Engineer: What surface of the target does this binder cover?

Analyst: A patch of ferrous iron transport protein A, from the TACK group, made up of a helix, strands and a loop. The binder is a nanobody. All structures and outcomes here are computational predictions, and none has been measured.

Engineer: Here are the sequences, each numbered sequentially along its chain rather than by an antibody scheme.

Target: MEAVSLDSVREGARVTVLQINGDGWVRRLYQMGVLPGSKLEVVFNRGFGPLIVRVGDTEISIGRGIARKILVRVDES

Starting nanobody: QVQLQESGGGLVQAGGSLRLSCAVSGSKYGIHFVDWYRQAPGKQRELVASLSSGGNTLYADSVKGRFTITRDNAKNTVYLQMNSLKPEDTAVYYCHAVIAMDEDGLLVKQYWGQGTQVTVSS

Computed backbone of the complex, before any changes:
């Protein structure tokens, strides 16, 4: 099981958040349900612009700079 | 409520051009992406072009150099200019958008248009 940054994850992949390396913006992520242990689906990753992830029934945008600081494990389907 | 309306499809001879339009109405907050997908009979829907709010674009390899996606912010409309059309471009073309649902742009929803038929005859 390898940890990768969220910004490197391909569309359609499901991941588990391992660690979030950051400061002030982390609170907003927690409020949206993105914290260690959370299950995410990467809905969009075009290589530019924000990533779109699904957390439960909610979709959120995550800027690429922030996504680089979110370590995840890609889950097997 | 958000609505996406495509127009500009039709019948065109190979080598010809068409411009598709996608008018976005009812959005209260920003739009993160507007994309064009297409689906030919018996095939899976595929991404054709994507445009981010920052102006970055992505194209399917099969359309690079022939198709251009642009946005007119004054009209809140996204265009797909399709040049040098080939019979294999025949499909229903769908507009797709990822739209912010709050002021921060964090909550988003996806919306689809009804589709517009493009038929390229030889």
């Amino acid at each position: 099981m390898e940890a990768v940054s969220l910004d490197s994850v391909r569309e359609g992949a499901r991941v588990t958040v391992l660690q979030i390396n950051g400061d002030g913006w982390v609170r907003r992520l927690y409020q949206m349900g993105v914290l260690p242990g959370s299950k995410l689906e990467v809905v969009f990753n075009r290589g530019f612009g924000p990533l779109i992830v699904r957390v439960g029934d909610t979709e959120i945008s995550i800027g690429r700079g922030i996504a680089r600081k979110i370590l995840v494990r890609v889950d097997e389907s | 409520q958000v609505q996406l309306q495509e127009s500009g499809g039709g019948l065109v001879q190979a080598g010809g051009s068409l411009r598709l339009s996608c008018a976005v109405s009812g959005s209260k907050y920003g739009i993160h992406f507007v994309d064009w997908y297409r689906q030919a009979p018996g095939k899976q829907r595929e991404l054709v072009a994507s445009l981010s709010s920052g102006g970055n674009t992505l194209y399917a390899d099969s359309v690079k150099g022939r198709f251009t996606i642009t946005r007119d912010n004054a009209k809140n409309t996204v265009y797909l200019q399709m040049n040098s059309l080939k019979p294999e471009d025949t499909a229903v073309y769908y507009c797709h958008a990822v739209i912010a649902m709050d002021e921060d742009g964090l909550l988003v929803k996806q919306y689809w248009g009804q589709g517009t038929q493009v038929t390229v005859s030889s």

How do they meet?

Analyst: The binder's CDR1 and CDR2 gather around the target's loop, R46 to P50. CDR3 runs along the strand carrying E59 to S61 and reaches R28 and M32 on the helix. This design is the initial baseline.

Engineer: What happens with D35Q in CDR1, plus V98M and Q110M in CDR3?

Analyst: The mutant scores far below the baseline. Originally, D35 forms a salt bridge with the target's R46, V98 rests on F44 and I52, and Q110 hydrogen-bonds to E59. The mutant has no reliable docked position, so I can't separate the effects.

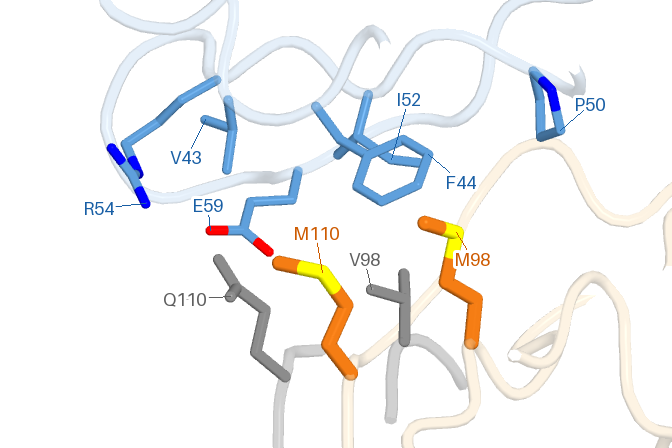
V98M and Q110M near the target's F44, I52 and E59, with old side chains gray, new ones orange and target residues blue. Throughout, dashed lines are the polar contacts of just the one model drawn; the description keeps to bonds found in a majority of the models.

Engineer: And S52K, in CDR2?

Analyst: It ranks worse. Serine lies against the target's F48, whereas lysine finds no lasting partner, and the binder's F33 loses F48 and G49. A flexible, charged chain seems poorly suited to this aromatic spot.

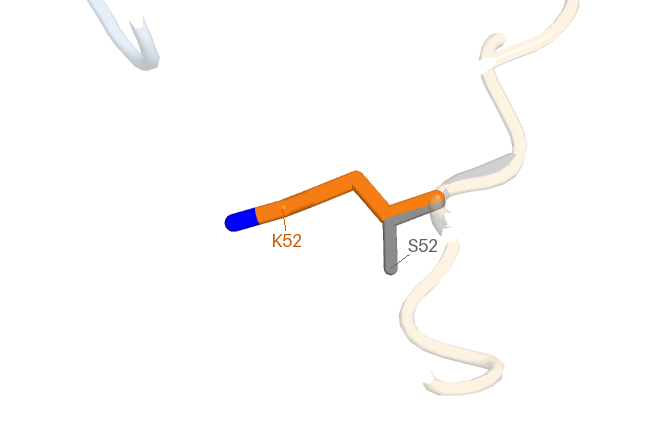
S52K, with the old binder overlaid on the new pose and no target residue near enough to draw.

Engineer: What about F33I in CDR1?

Analyst: That comes out behind in the prediction. The phenylalanine ring covers the target's R46, F48, G49 and P50, while isoleucine touches only F44. Hydrophobicity alone apparently can't replace a broad, flat face.

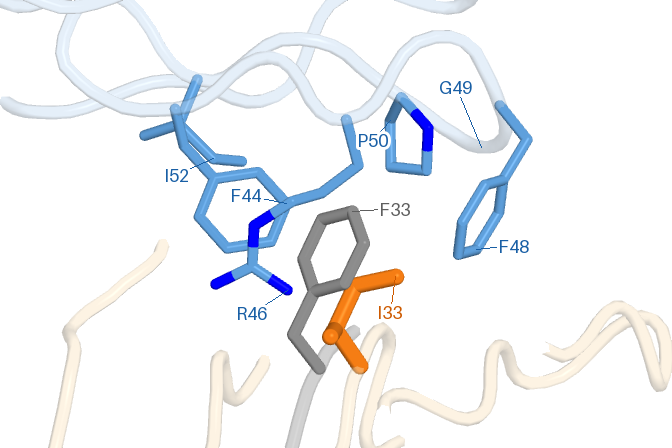
F33I beside the target's F44, R46, F48, G49 and P50.

Engineer: How does L106M in CDR3 fare?

Analyst: It ranks better and becomes the baseline. Methionine keeps leucine's contact with the target's R28 and the backbone hydrogen bond to S61, and adds M32 and I60. Its longer, unbranched chain probably fits further between helix and strand.

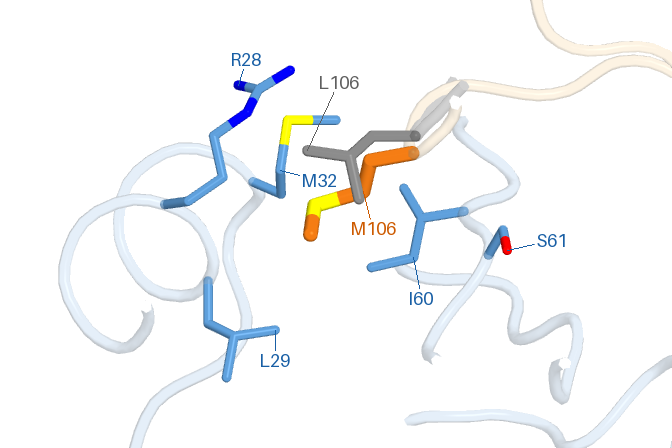
L106M among the target's R28, L29, M32, I60 and S61.

Engineer: Suppose F33M comes with G105Y and V108K in CDR3.

Analyst: The combination is computed to be highly unfavorable, with no dependable pose. In the baseline, F33 covers the target's loop, G105 grazes S61, and V108 sits on I52 and E59 to S61, backbone-bonded to E59. Losing the ring, adding bulk or burying charge could each contribute.

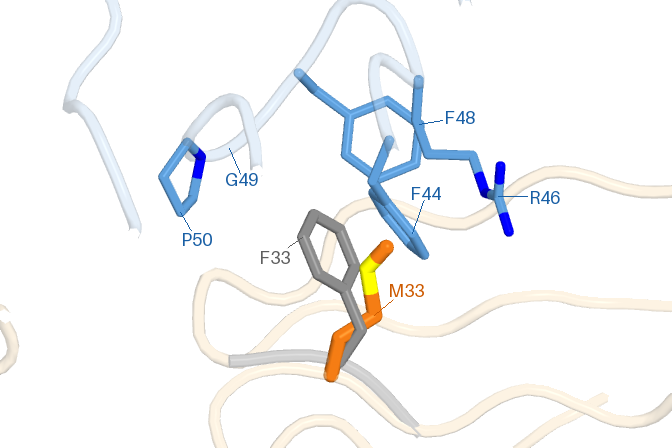
F33M overlaid on the earlier design's pose, near the target's F44, R46, F48 and P50.

Engineer: And F33L by itself?

Analyst: It ranks far worse. Of the target residues under the ring, leucine retains only F44, which the binder's V98 now loses. Like isoleucine, it seems unable to span the loop.

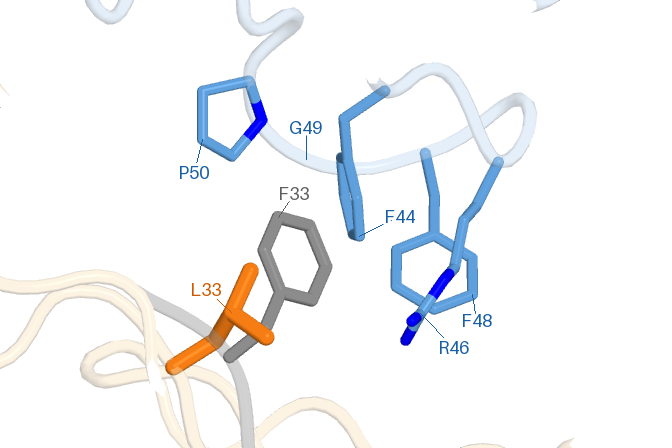
F33L next to the target's F44, R46, F48, G49 and P50.

Engineer: What does N56Y do in CDR2?

Analyst: It scores below the baseline. Asparagine and tyrosine both touch the target's F48, so the contacts don't explain the drop.

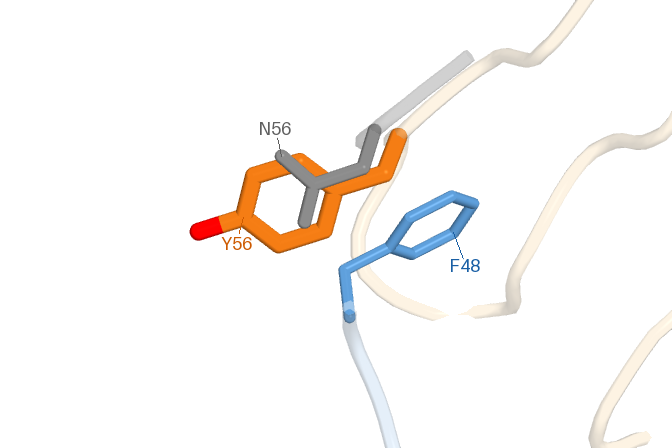
N56Y alongside the target's F48.

Engineer: Take D104N, M106L and V108I together, all in CDR3.

Analyst: This mutant falls far behind in the prediction, and its placement is uncertain. It removes the charge that pairs D104 with the target's R28, reverses the methionine gain and enlarges the valine lying on the strand. Their shares are unknown.

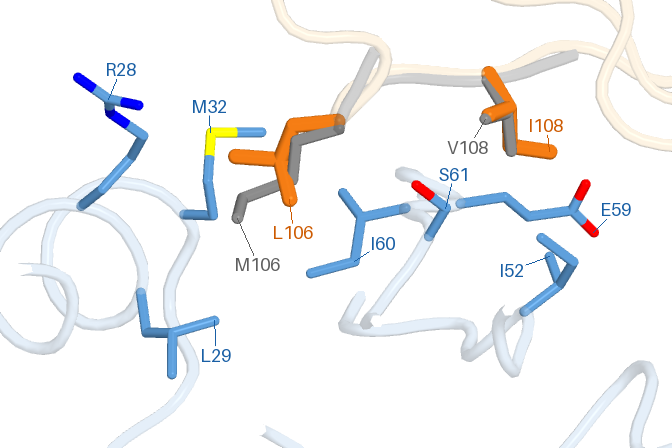
M106L and V108I near the target's R28, M32, I52, E59, I60 and S61.

Engineer: How about S50Q in CDR2?

Analyst: It is computed to be strongly unfavorable. Serine only brushes the target's R46 in this baseline, and with glutamine no trustworthy pose emerges. There may be too little room for a long side chain.

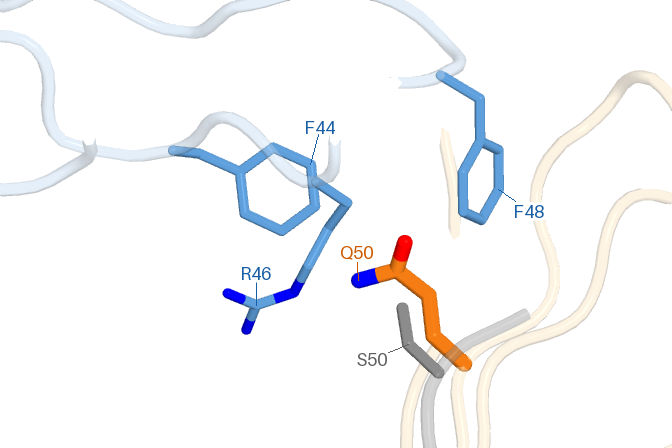
S50Q near the target's F44, R46 and F48.

Engineer: What of S52L, D104S and G105A?

Analyst: They rank about level with the baseline, which stays. Position 52 trades the target's F48 for a faint touch on R46, position 104 loses its salt bridge to R28, and 105 still grazes S61. That bridge may be dispensable, unless the other replacements compensate.

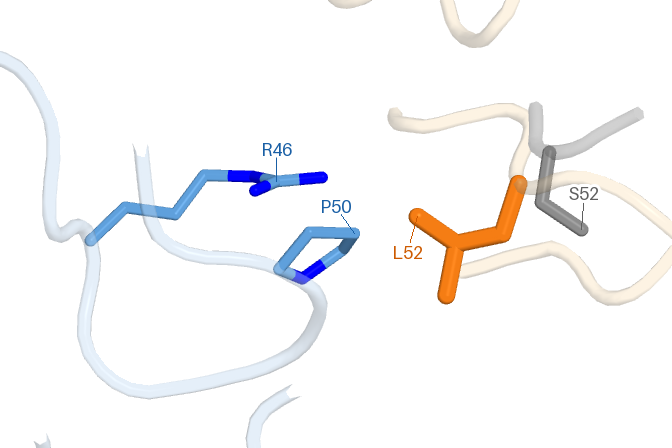
S52L near the target's R46 and P50, with the old binder overlaid on the new pose.

Engineer: And V98A?

Analyst: The mutant ranks worse. Valine meets the target's F44 and I52, but alanine holds neither, and the binder's F33 shifts from F48 and G49 toward I52. Valine probably fills space that supports its neighbors.

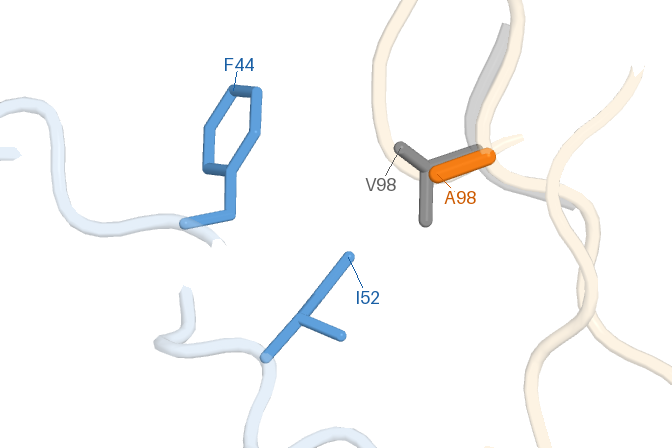
V98A facing the target's F44 and I52.

Engineer: What happens with M106Y?

Analyst: It scores far below the baseline. Tyrosine keeps the target's R28 and M32 and the backbone bond to S61, but loses I60. A rigid ring may not settle where methionine can bend, though the contact change is small for such a drop.

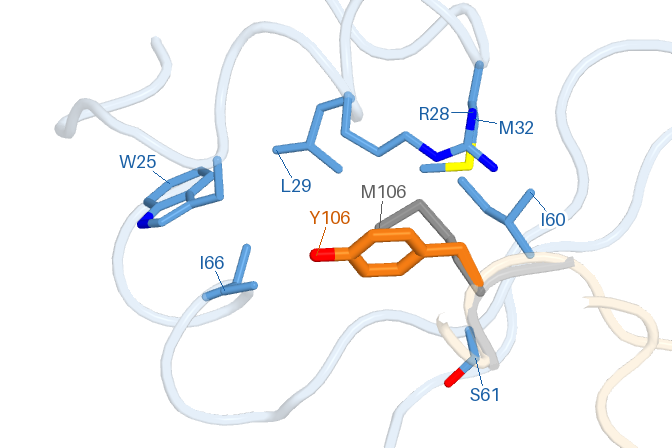
M106Y among the target's W25, R28, M32, I60 and S61.

Engineer: Consider F33L with S52N and L58I in CDR2.

Analyst: They come out far behind in the prediction. L33 again holds only the target's F44. N52 and the unchanged N56 lose F48, although I58 keeps it. F33L alone already produces a large drop, so little can be concluded about the others.

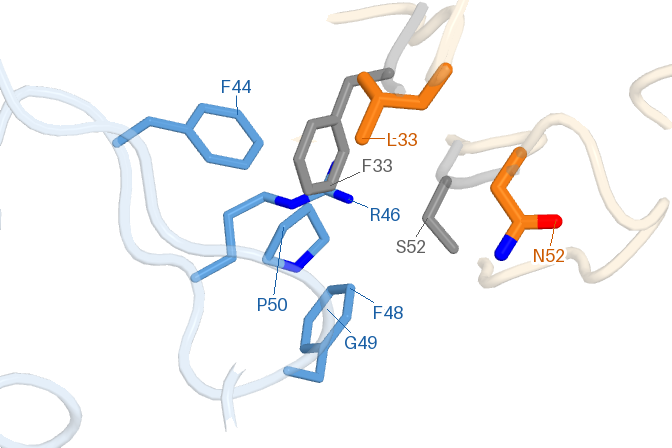
F33L and S52N by the target's F44, R46, F48, G49 and P50.

Engineer: And S52W?

Analyst: It is computed to be favorable and is carried forward as the baseline. Serine reaches only the target's F48, whereas tryptophan extends across G49 and P50 too, while the binder's H32 gives up P50. Glycine leaves the backbone exposed, and proline pairs well with aromatic rings, which plausibly suits the broad indole.

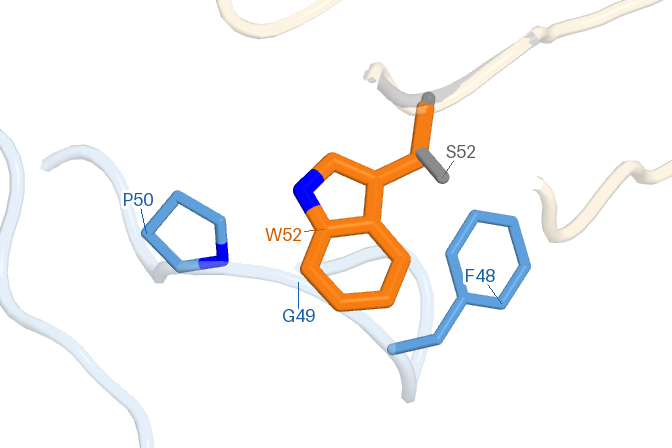
S52W against the target's F48, G49 and P50.

Engineer: What about W52I with D102E and Q110H in CDR3?

Analyst: That mutant ranks far worse. E102 preserves a salt bridge to the target's R28, and H110 preserves the hydrogen bond to E59. The binder's I52 touches R46 and F48 but loses G49 and P50. I suspect that loss, though this mutant doesn't isolate it.

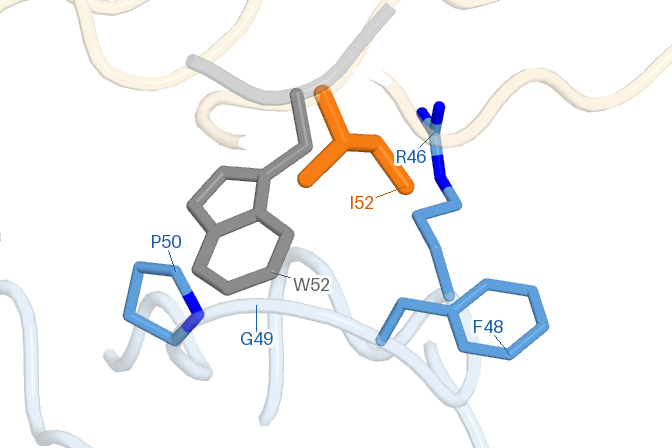
W52I near the target's R46, F48, G49 and P50.

Engineer: How do D104Y, M106G and L107F do in CDR3?

Analyst: They score below the baseline. Y104 leans on the target's R28 without a salt bridge, and G106 keeps only the backbone bond to S61, losing R28 and M32. F107 adds T58 and I60 to leucine's M32 contact, apparently without making up the difference.

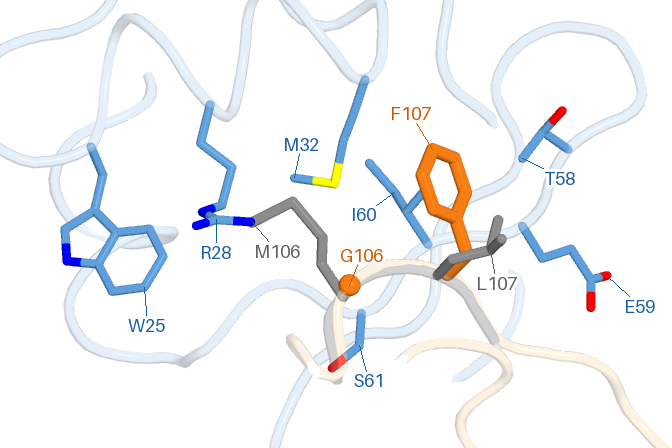
M106G and L107F near the target's R28, M32, T58, I60 and S61.

Engineer: And S50V, L58K and Q110R?

Analyst: Together they come out ahead in the prediction and form the new baseline. V50 exchanges serine's hydrogen bond to the target's R46 for close contact with R46 and F48. K58 stays on F48, as leucine does. R110 turns the hydrogen bond with E59 into a salt bridge and reaches F44, despite the target's positive R54 nearby. Added packing and charge pairing could both help, but no replacement earns individual credit.

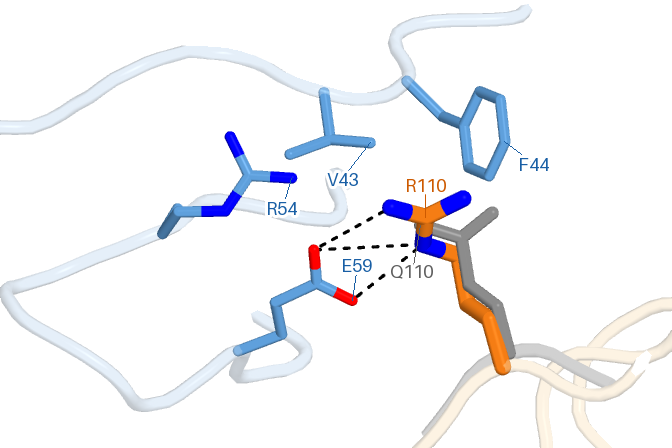
Q110R among the target's V43, F44, R54 and E59.

Engineer: What does W52I do alone?

Analyst: It scores far below the baseline. Isoleucine retains the target's F48 but surrenders G49 and P50, and the binder's F33 slips off R46 and F48. This supports the idea that tryptophan's breadth steadies the grip on the loop.

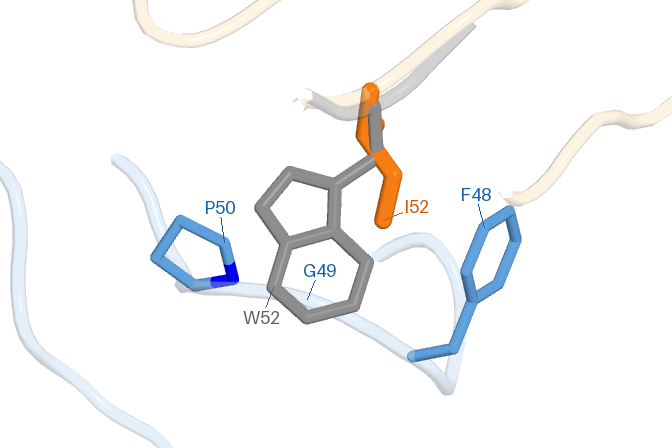
W52I beside the target's F48, G49 and P50.

Engineer: Which design is best overall?

Analyst: The one carrying S50V, S52W, L58K, L106M and Q110R. It ranks far better than the start, with a confidently predicted interface.

Final nanobody: QVQLQESGGGLVQAGGSLRLSCAVSGSKYGIHFVDWYRQAPGKQRELVAVLWSGGNTKYADSVKGRFTITRDNAKNTVYLQMNSLKPEDTAVYYCHAVIAMDEDGMLVKRYWGQGTQVTVSS

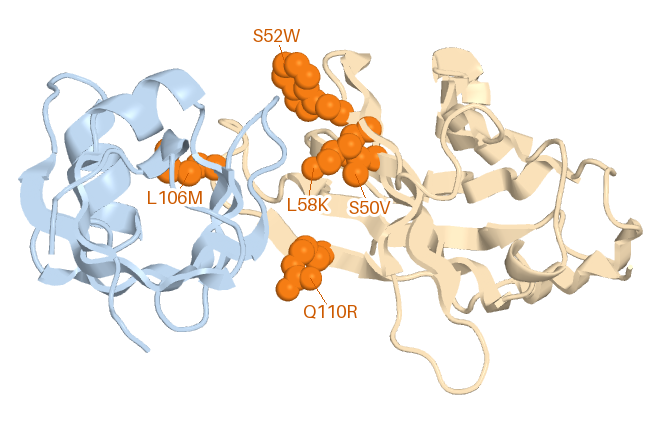
The final complex, with the target pale blue, the binder pale orange and side chains that differ from the start as orange spheres.

Engineer: So what does this target want from a binder?

Analyst: The predictions favor broad aromatics at binder positions 33 and 52, covering the target's loop from R46 to P50. They favor valine at 98 against F44 and I52, and flexible methionine at 106 between helix and strand, with the backbones of 106 and 108 bonded to S61 and E59.

The best design also pairs its D35 with R46, D102 and D104 with R28, and R110 with E59, and places compact V50 by F48, though none of these is tested alone. The predictions argue against leucine or isoleucine at 33, lysine or isoleucine at 52, glutamine at 50, alanine at 98, and tyrosine at 56 or 106.